The starting design was a 120-residue nanobody modelled against a putative Se/S carrier protein-like domain-containing protein from Denitrobacterium detoxificans.

Target sequence: MRLFSGKTETALVVAFDSTASAFAFSDAAGPAGIEGRLVPTPRSLSAGCGMAWRGAPASRESVESLLAAEGIDDARIALLQLK

Starting nanobody: EVQLVESGGGLVQAGGSLRLSCAASGFSISNSPGTWYRQAPGKEREWVAAIKPDGTTNYADSVKGRFTISRDNSKNTVYLQMNSLKPEDTAVYYCNVLRFRRGGPPDLYWGQGTQVTVSS

In silico complex, binder last:
Amino acid sequence: MRLFSGKTETALVVAFDSTASAFAFSDAAGPAGIEGRLVPTPRSLSAGCGMAWRGAPASRESVESLLAAEGIDDARIALLQLK
Amino acid sequence: EVQLVESGGGLVQAGGSLRLSCAASGFSISNSPGTWYRQAPGKEREWVAAIKPDGTTNYADSVKGRFTISRDNSKNTVYLQMNSLKPEDTAVYYCNVLRFRRGGPPDLYWGQGTQVTVSS
């Protein structure tokens, strides 16, 4: 039985140019109460370090604020349809 | 009721200085990161500087060495000291504070903005 085949959802995705930035963001997000996880960078985004963070669309402004607080300036944010 | 109120903007000659304040009420900023953004006419909002609860600071390249972000938790206020101002610093400046909650996602608060105009 194939479940969820072809199903996608809107996700907030943050792509990074460096792995250091990706880990720094992910490490800060958990204690901040911002749910998400590191994932391989989706093909629809520009190439970078190959690592992105995926979370809920509702977190966008909190994510932007946390990126700024951590001094991360090599991130790109997008809303994408992902599995 | 939670509020953030920016103040300290105004008109200043190039090379001058201004100190912006972001006073919070309705909660303590002691455990909150604070951030300044700015938006010039016809441009997208850009971040300027950020300060973490532990005092760690980060700056956009365009302001490094000229601007200093700081906090005074006893006054529940985040500051931006702007020195060596340039016409390109002209913008509405907004402060933003991230409030962590015991459970669930953090709250995000914005001030209404304060205008900074730098004439040559």
């Amino acid at each position: 039985m194939r479940l969820f085949s072809g199903k996608t959802e809107t996700a907030l995705v943050v792509a990074f140019d460096s792995t250091a930035s990706a880990f720094a963001f992910s490490d800060a997000a958990g204690p901040a109460g911002i749910e998400g996880r590191l994932v391989p960078t989706p093909r629809s985004l520009s190439a970078g370090c190959g690592m992105a963070w995926r979370g809920a669309p509702a977190s966008r402004e909190s994510v932007e604020s946390l990126l700024a607080a951590e001094g991360i300036d090599d991130a790109r944010i997008a809303l994408l349809q992902l599995k | 009721e939670v509020q953030l109120v920016e103040s300290g903007g105004g008109l200043v000659q190039a090379g001058g200085s201004l100190r912006l304040s972001c006073a919070a009420s309705g909660f303590s900023i002691s455990n909150s990161p604070g951030t300044w953004y700015r938006q010039a006419p016809g441009k997208e909002r850009e971040w300027v500087a950020a300060i973490k609860p532990d005092g760690t600071t980060n700056y956009a390249d365009s302001v490094k060495g000229r601007f200093t972000i700081s906090r005074d938790n006893s006054k529940n206020t985040v500051y931006l000291q702007m020195n060596s101002l340039k016409p390109e610093d002209t913008a509405v400046y907004y402060c933003n504070v991230l409030r962590f909650r015991r459970g669930g996602p953090p709250d995000l608060y914005w001030g209404q903005g304060t205008q900074v105009t730098v004439s040559s």

All structures and outcomes were computed by structure prediction, not measured. Numbering runs sequentially along each chain, without an antibody scheme.

The nanobody sat mainly on a target helix spanning E61 to E70. In CDR1 and CDR2, P33 and K52 lay against target A69 and A50 against target A68. K52 also formed a salt bridge with target E70, while N58 hydrogen-bonded to the backbone of target A69 and touched target G71. In CDR3, N96 hydrogen-bonded to target S65, and L98, F100, P106 and L108 met target S62, A32, I34 and E61, respectively. From the framework, W47 covered target A68, R45 paired with target E64, and D61 lay near the like-charged target D73.

## Candidate 1: S28T+P33H+T35V

S28T+P33H+T35V ranked better than the start and became the best design so far. H33 kept the proline's contact with target A69, V35 only grazed target S65 and A68, as threonine had, and position 28 made no lasting contact. Binder L98 gained packing against target S65, but no single replacement could be credited.

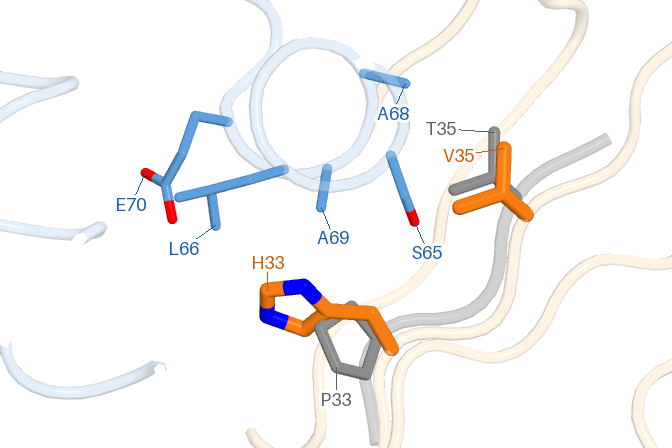
P33H and T35V beside target S65, A68 and A69, with old side chains gray, new ones orange and target residues blue. The close-ups each come from a single predicted structure, whose polar contacts are dashed; the text follows the consensus of the predictions, so the two can differ.

## Candidate 2: N96H+G104K+P106Y

N96H+G104K+P106Y scored far below the best design so far and could not be placed reliably on the target. N96 had hydrogen-bonded to target S65, G104 had brushed target A32 and G33, and P106 had rested on target G33 and I34. Any of the larger side chains might have disturbed that fit.

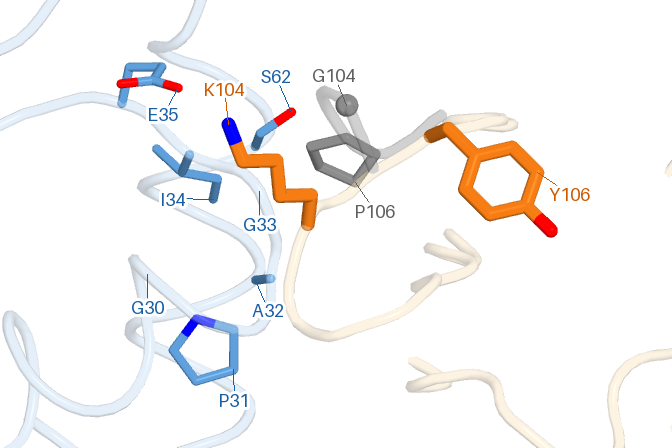
P106Y and G104K laid onto the earlier pose, near target A32, G33 and I34.

## Candidate 3: K52L

K52L was predicted to be severely damaging, and left the docking uncertain. Lysine had both packed against target A69 and paired with target E70. Leucine offers a nonpolar surface but no charge, suggesting that the salt bridge was an important anchor.

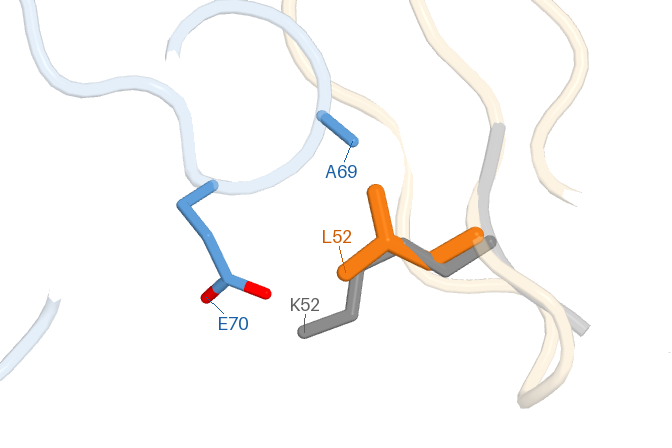
K52L superimposed on the earlier pose, beside target A69 and E70.

## Candidate 4: G34A+V35T+P106A

G34A+V35T+P106A ranked far worse, with no dependable model of the complex. Binder G34 had made no stable contact and V35 only marginal ones, whereas P106 had lain against target G33 and I34. Loss of the rigid proline ring was a plausible cause, though it was not isolated.

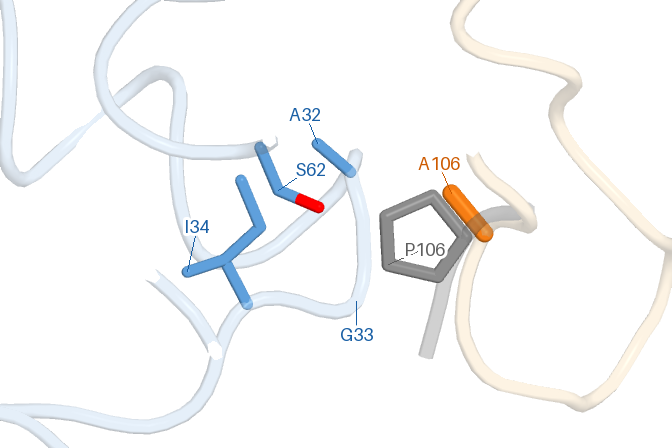
P106A with target A32, G33, I34 and S62.

## Candidate 5: P106Y

P106Y alone underperformed in silico. Tyrosine kept the contact with target I34, gave up target G33 and reached target S62, adding packing and a hydrogen bond. Meanwhile, binder L98 lost its packing against target S62 and S65. The larger ring seemed to gain its contacts at a neighbour's expense.

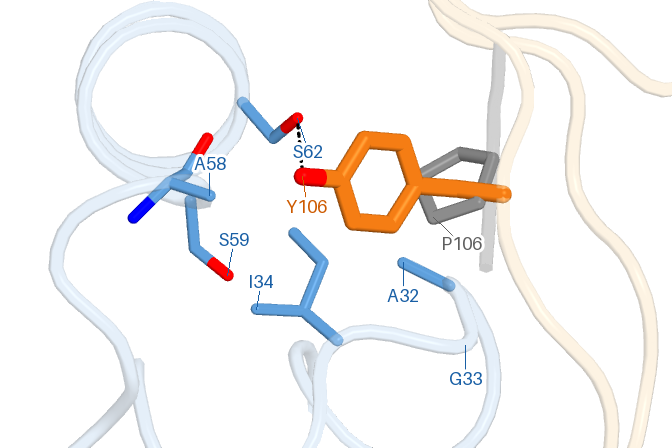
P106Y among target G33, I34 and S62.

## Candidate 6: K52I+L98I+G104R

K52I+L98I+G104R was predicted to weaken binding greatly, and its placement was unreliable. Like K52L, it removed the charge facing target E70, which may have been enough. It also changed the branching of L98, which had met target S62 and S65, and put a long side chain where G104 had skimmed target A32 and G33.

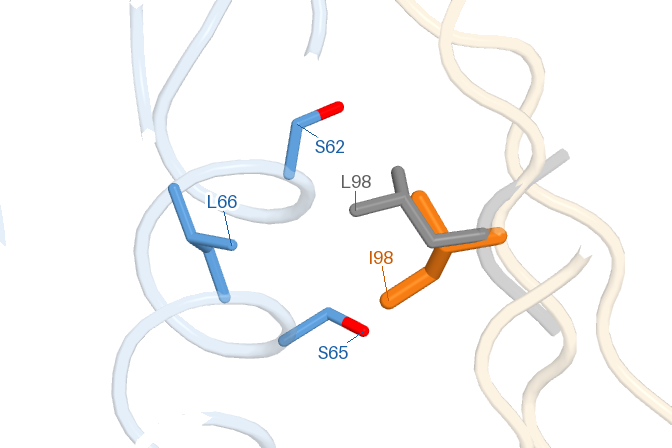
L98I laid onto the earlier pose, against target S62, S65 and L66.

## Candidate 7: V35T+P53A+T56I

V35T+P53A+T56I outperformed candidate 1 in silico and became the best design so far. T35 lightly touched target A69 as well as S65 and A68, while binder positions 53 and 56 had no persistent contact before or after. Binder K52 gained packing against target E70, and L98 against target L66, hinting at an indirect change in seating.

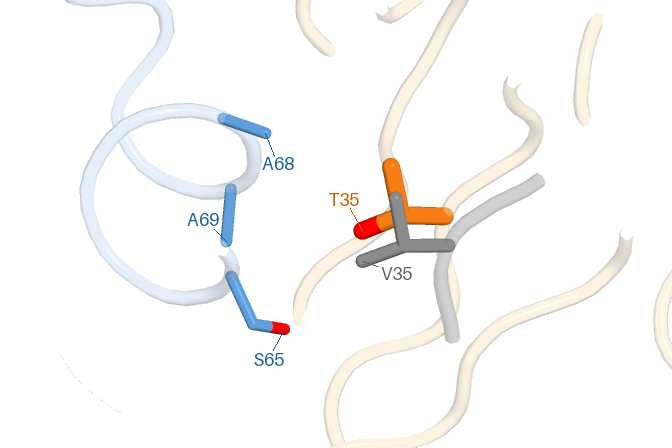
V35T facing target S65, A68 and A69.

## Candidate 8: T35R+L98G+F100T

T35R+L98G+F100T scored far below candidate 7 and yielded no trustworthy pose. It removed the leucine lying across target S62, S65 and L66 and the aromatic ring on target A32, while introducing a bulky charge beside the helix. Lost packing, crowding or both could have been responsible.

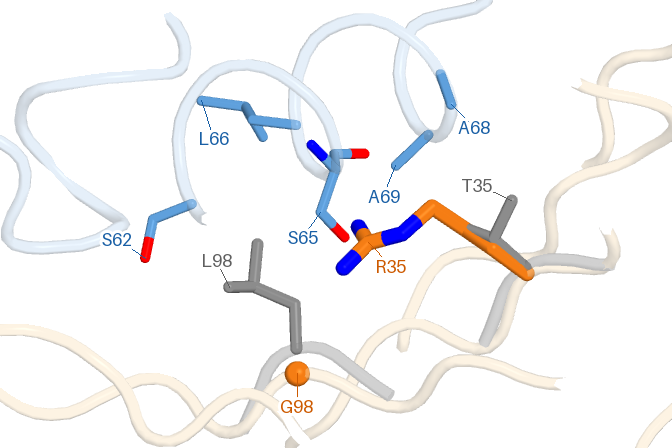
T35R and L98G placed on the earlier pose, along target S62, S65, L66, A68 and A69.

## Candidate 9: H33G

H33G was predicted to be highly damaging, and the complex could not be modelled with confidence. Histidine, like proline before it, had covered target A69. Glycine has no side chain to do so and may also have made CDR1 too flexible.

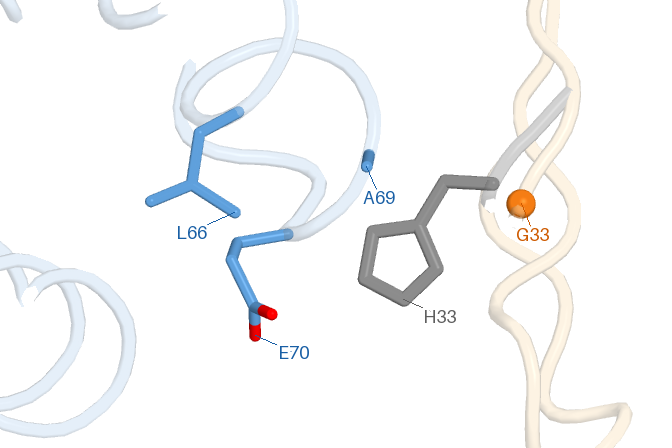
H33G overlaid on the earlier pose, near target L66, A69 and E70.

## Candidate 10: A50F+N58I+L98S

A50F+N58I+L98S ranked far worse, without a reliable binding geometry. The small A50 had fitted against target A69, where phenylalanine might clash. Isoleucine could not reproduce the N58 side chain's hydrogen bonding to the target backbone, and serine offered less surface than L98 to target S62, S65 and L66. Their separate costs were unresolved.

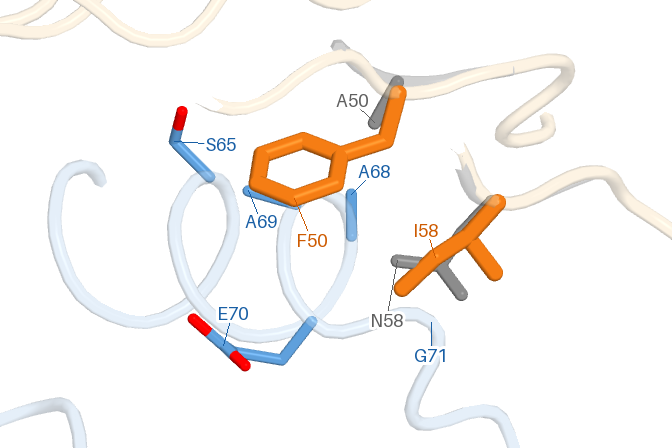
N58I and A50F laid onto the earlier pose, around target A68, A69 and G71.

## Candidate 11: T35V

T35V scored above candidate 7 and was carried forward as the best design so far. Valine still only grazed target S65 and A68 and no longer brushed A69, so the contacts did not explain the gain. A nonpolar side chain may simply suit this spot. The result implied that candidate 7 owed its advantage to P53A, T56I or both.

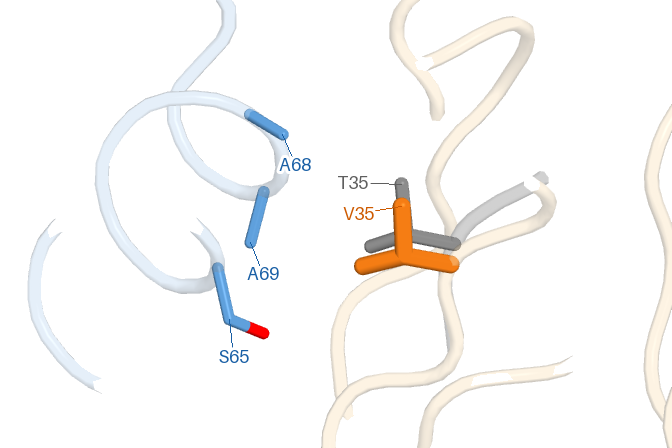
T35V next to target S65, A68 and A69.

## Candidate 12: A53T

A53T was predicted to be tolerated, ranking about level with candidate 11, and alanine was retained. Neither side chain held a contact with the target, consistent with the lack of effect.

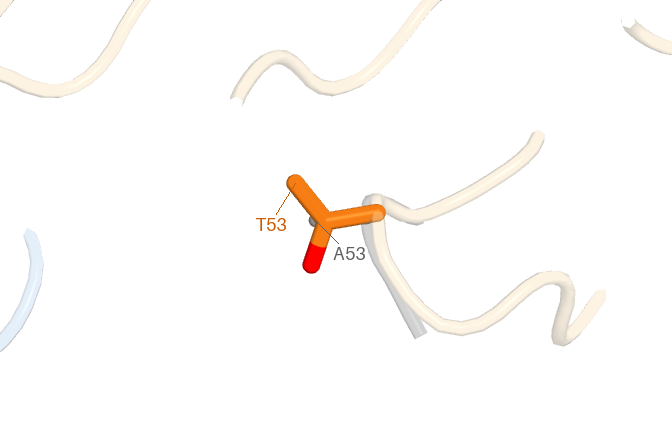
A53T, with no target residue close enough to be drawn.

## Candidate 13: G34A

G34A was predicted to be advantageous and gave the new best design so far. Neither residue engaged the target directly. However, binder V35 now packed against target S65 while L98 ceased to, Y37 hydrogen-bonded to that serine, and R45 regained its starting salt bridge with target E64. Alanine may have restrained the backbone and settled its neighbours onto the helix. This also pointed further toward P106A as the problem in candidate 4, although the backgrounds differed.

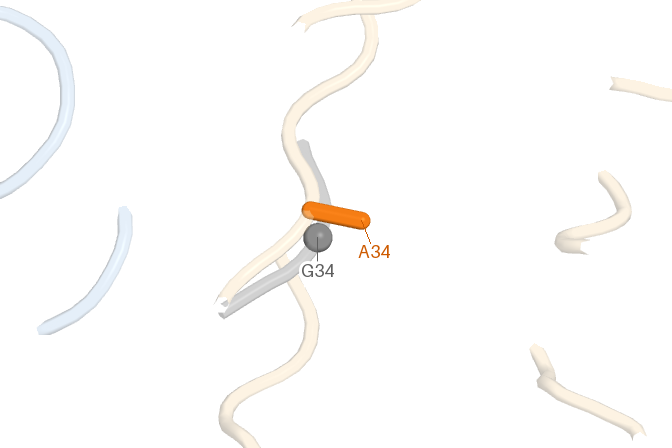
G34A, with no target residue within drawing range.

## Candidate 14: L108R

L108R ranked far worse than candidate 13. Arginine kept the leucine's packing against target E61 and S62, adding a salt bridge to the former and a hydrogen bond to the latter. Yet target S65 lost its contacts with binder V35 and Y37, regaining L98 instead. The new polar contacts may have come at the cost of a better overall fit.

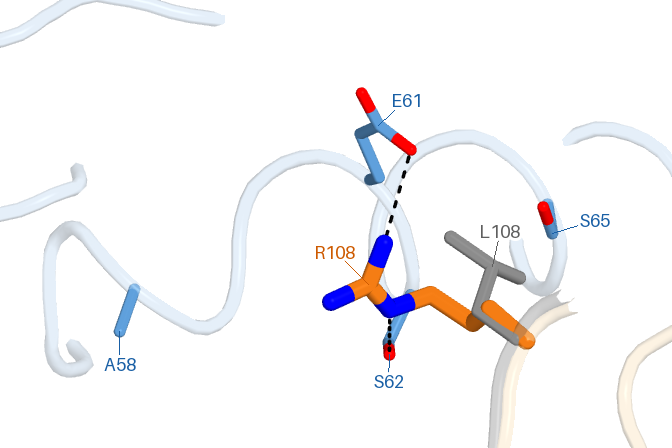
L108R with target A58, E61, S62 and S65.

## Candidate 15: V35L

V35L scored about the same as the best design so far and was not adopted. Leucine held on to target S65 but not A68, and binder R45 lost its salt bridge with target E64. A somewhat larger aliphatic side chain appeared to fit without benefit.

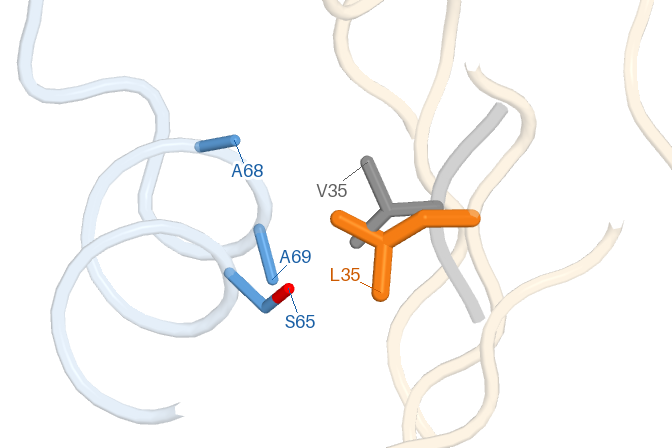
V35L beside target S65, A68 and A69.

## Candidate 16: P105E

P105E was predicted to weaken binding. Both residues only skimmed target G33, and the bridge from binder R45 to target E64 disappeared. V35L had lost that bridge without penalty, so a looser CDR3 or added negative charge near an acidic surface may have mattered more.

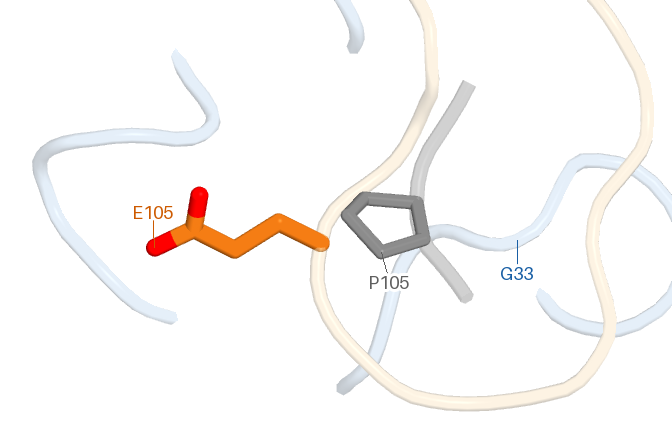
P105E near target G33.

## Candidate 17: L108Y

L108Y underperformed candidate 13 in silico by a wide margin. Tyrosine retained the packing against target E61 and S62 and added a hydrogen bond to the E61 backbone, so the contacts did not account for the drop. Together with L108R, it suggested that larger, more polar side chains fit poorly here.

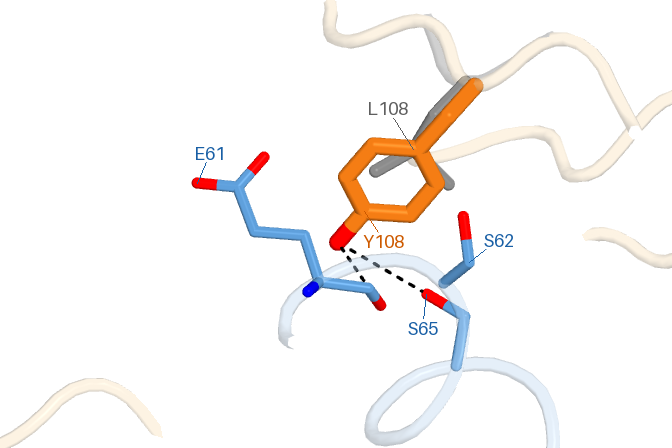
L108Y against target E61, S62 and S65.

## The final design and what the target favors

Candidate 13 was the overall best and ranked far better than the start, with a confidently predicted interface. It carried S28T+P33H+G34A+T35V+P53A+T56I.

Final nanobody: EVQLVESGGGLVQAGGSLRLSCAASGFTISNSHAVWYRQAPGKEREWVAAIKADGITNYADSVKGRFTISRDNSKNTVYLQMNSLKPEDTAVYYCNVLRFRRGGPPDLYWGQGTQVTVSS

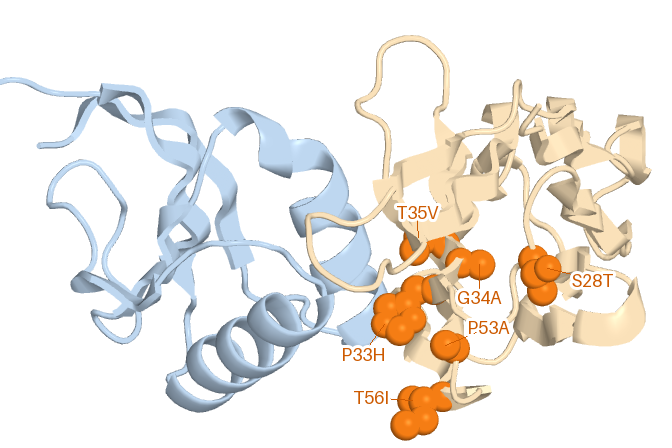
The final complex, with the target pale blue, the binder pale orange and side chains that differ from the start as orange spheres.

The predictions favored a binder that covered the small side chains of the target helix and met its polar groups at specific points. Single replacements supported a positive K52 opposite target E70, a side chain such as H33 over target A69, a compact P106 on target G33 and I34, and an aliphatic L108 against target E61 and S62. At binder position 35, facing target S65, valine ranked above threonine and level with leucine. Binder A34 and P105 were also preferred, perhaps for backbone shape.

The final model further placed binder Y37 and N96 in hydrogen bonds with target S65, N58 with the backbone of target A69, and W110 with target E61. Binder W47, A50, L98 and F100 supplied nonpolar packing, and R45 paired with target E64. None of these was varied alone, so their individual importance remained uncertain.

The predictions disfavored removing the charge at binder position 52, glycine at 33, glutamate at 105, and larger side chains at 106 or 108, even when these added a hydrogen bond or salt bridge.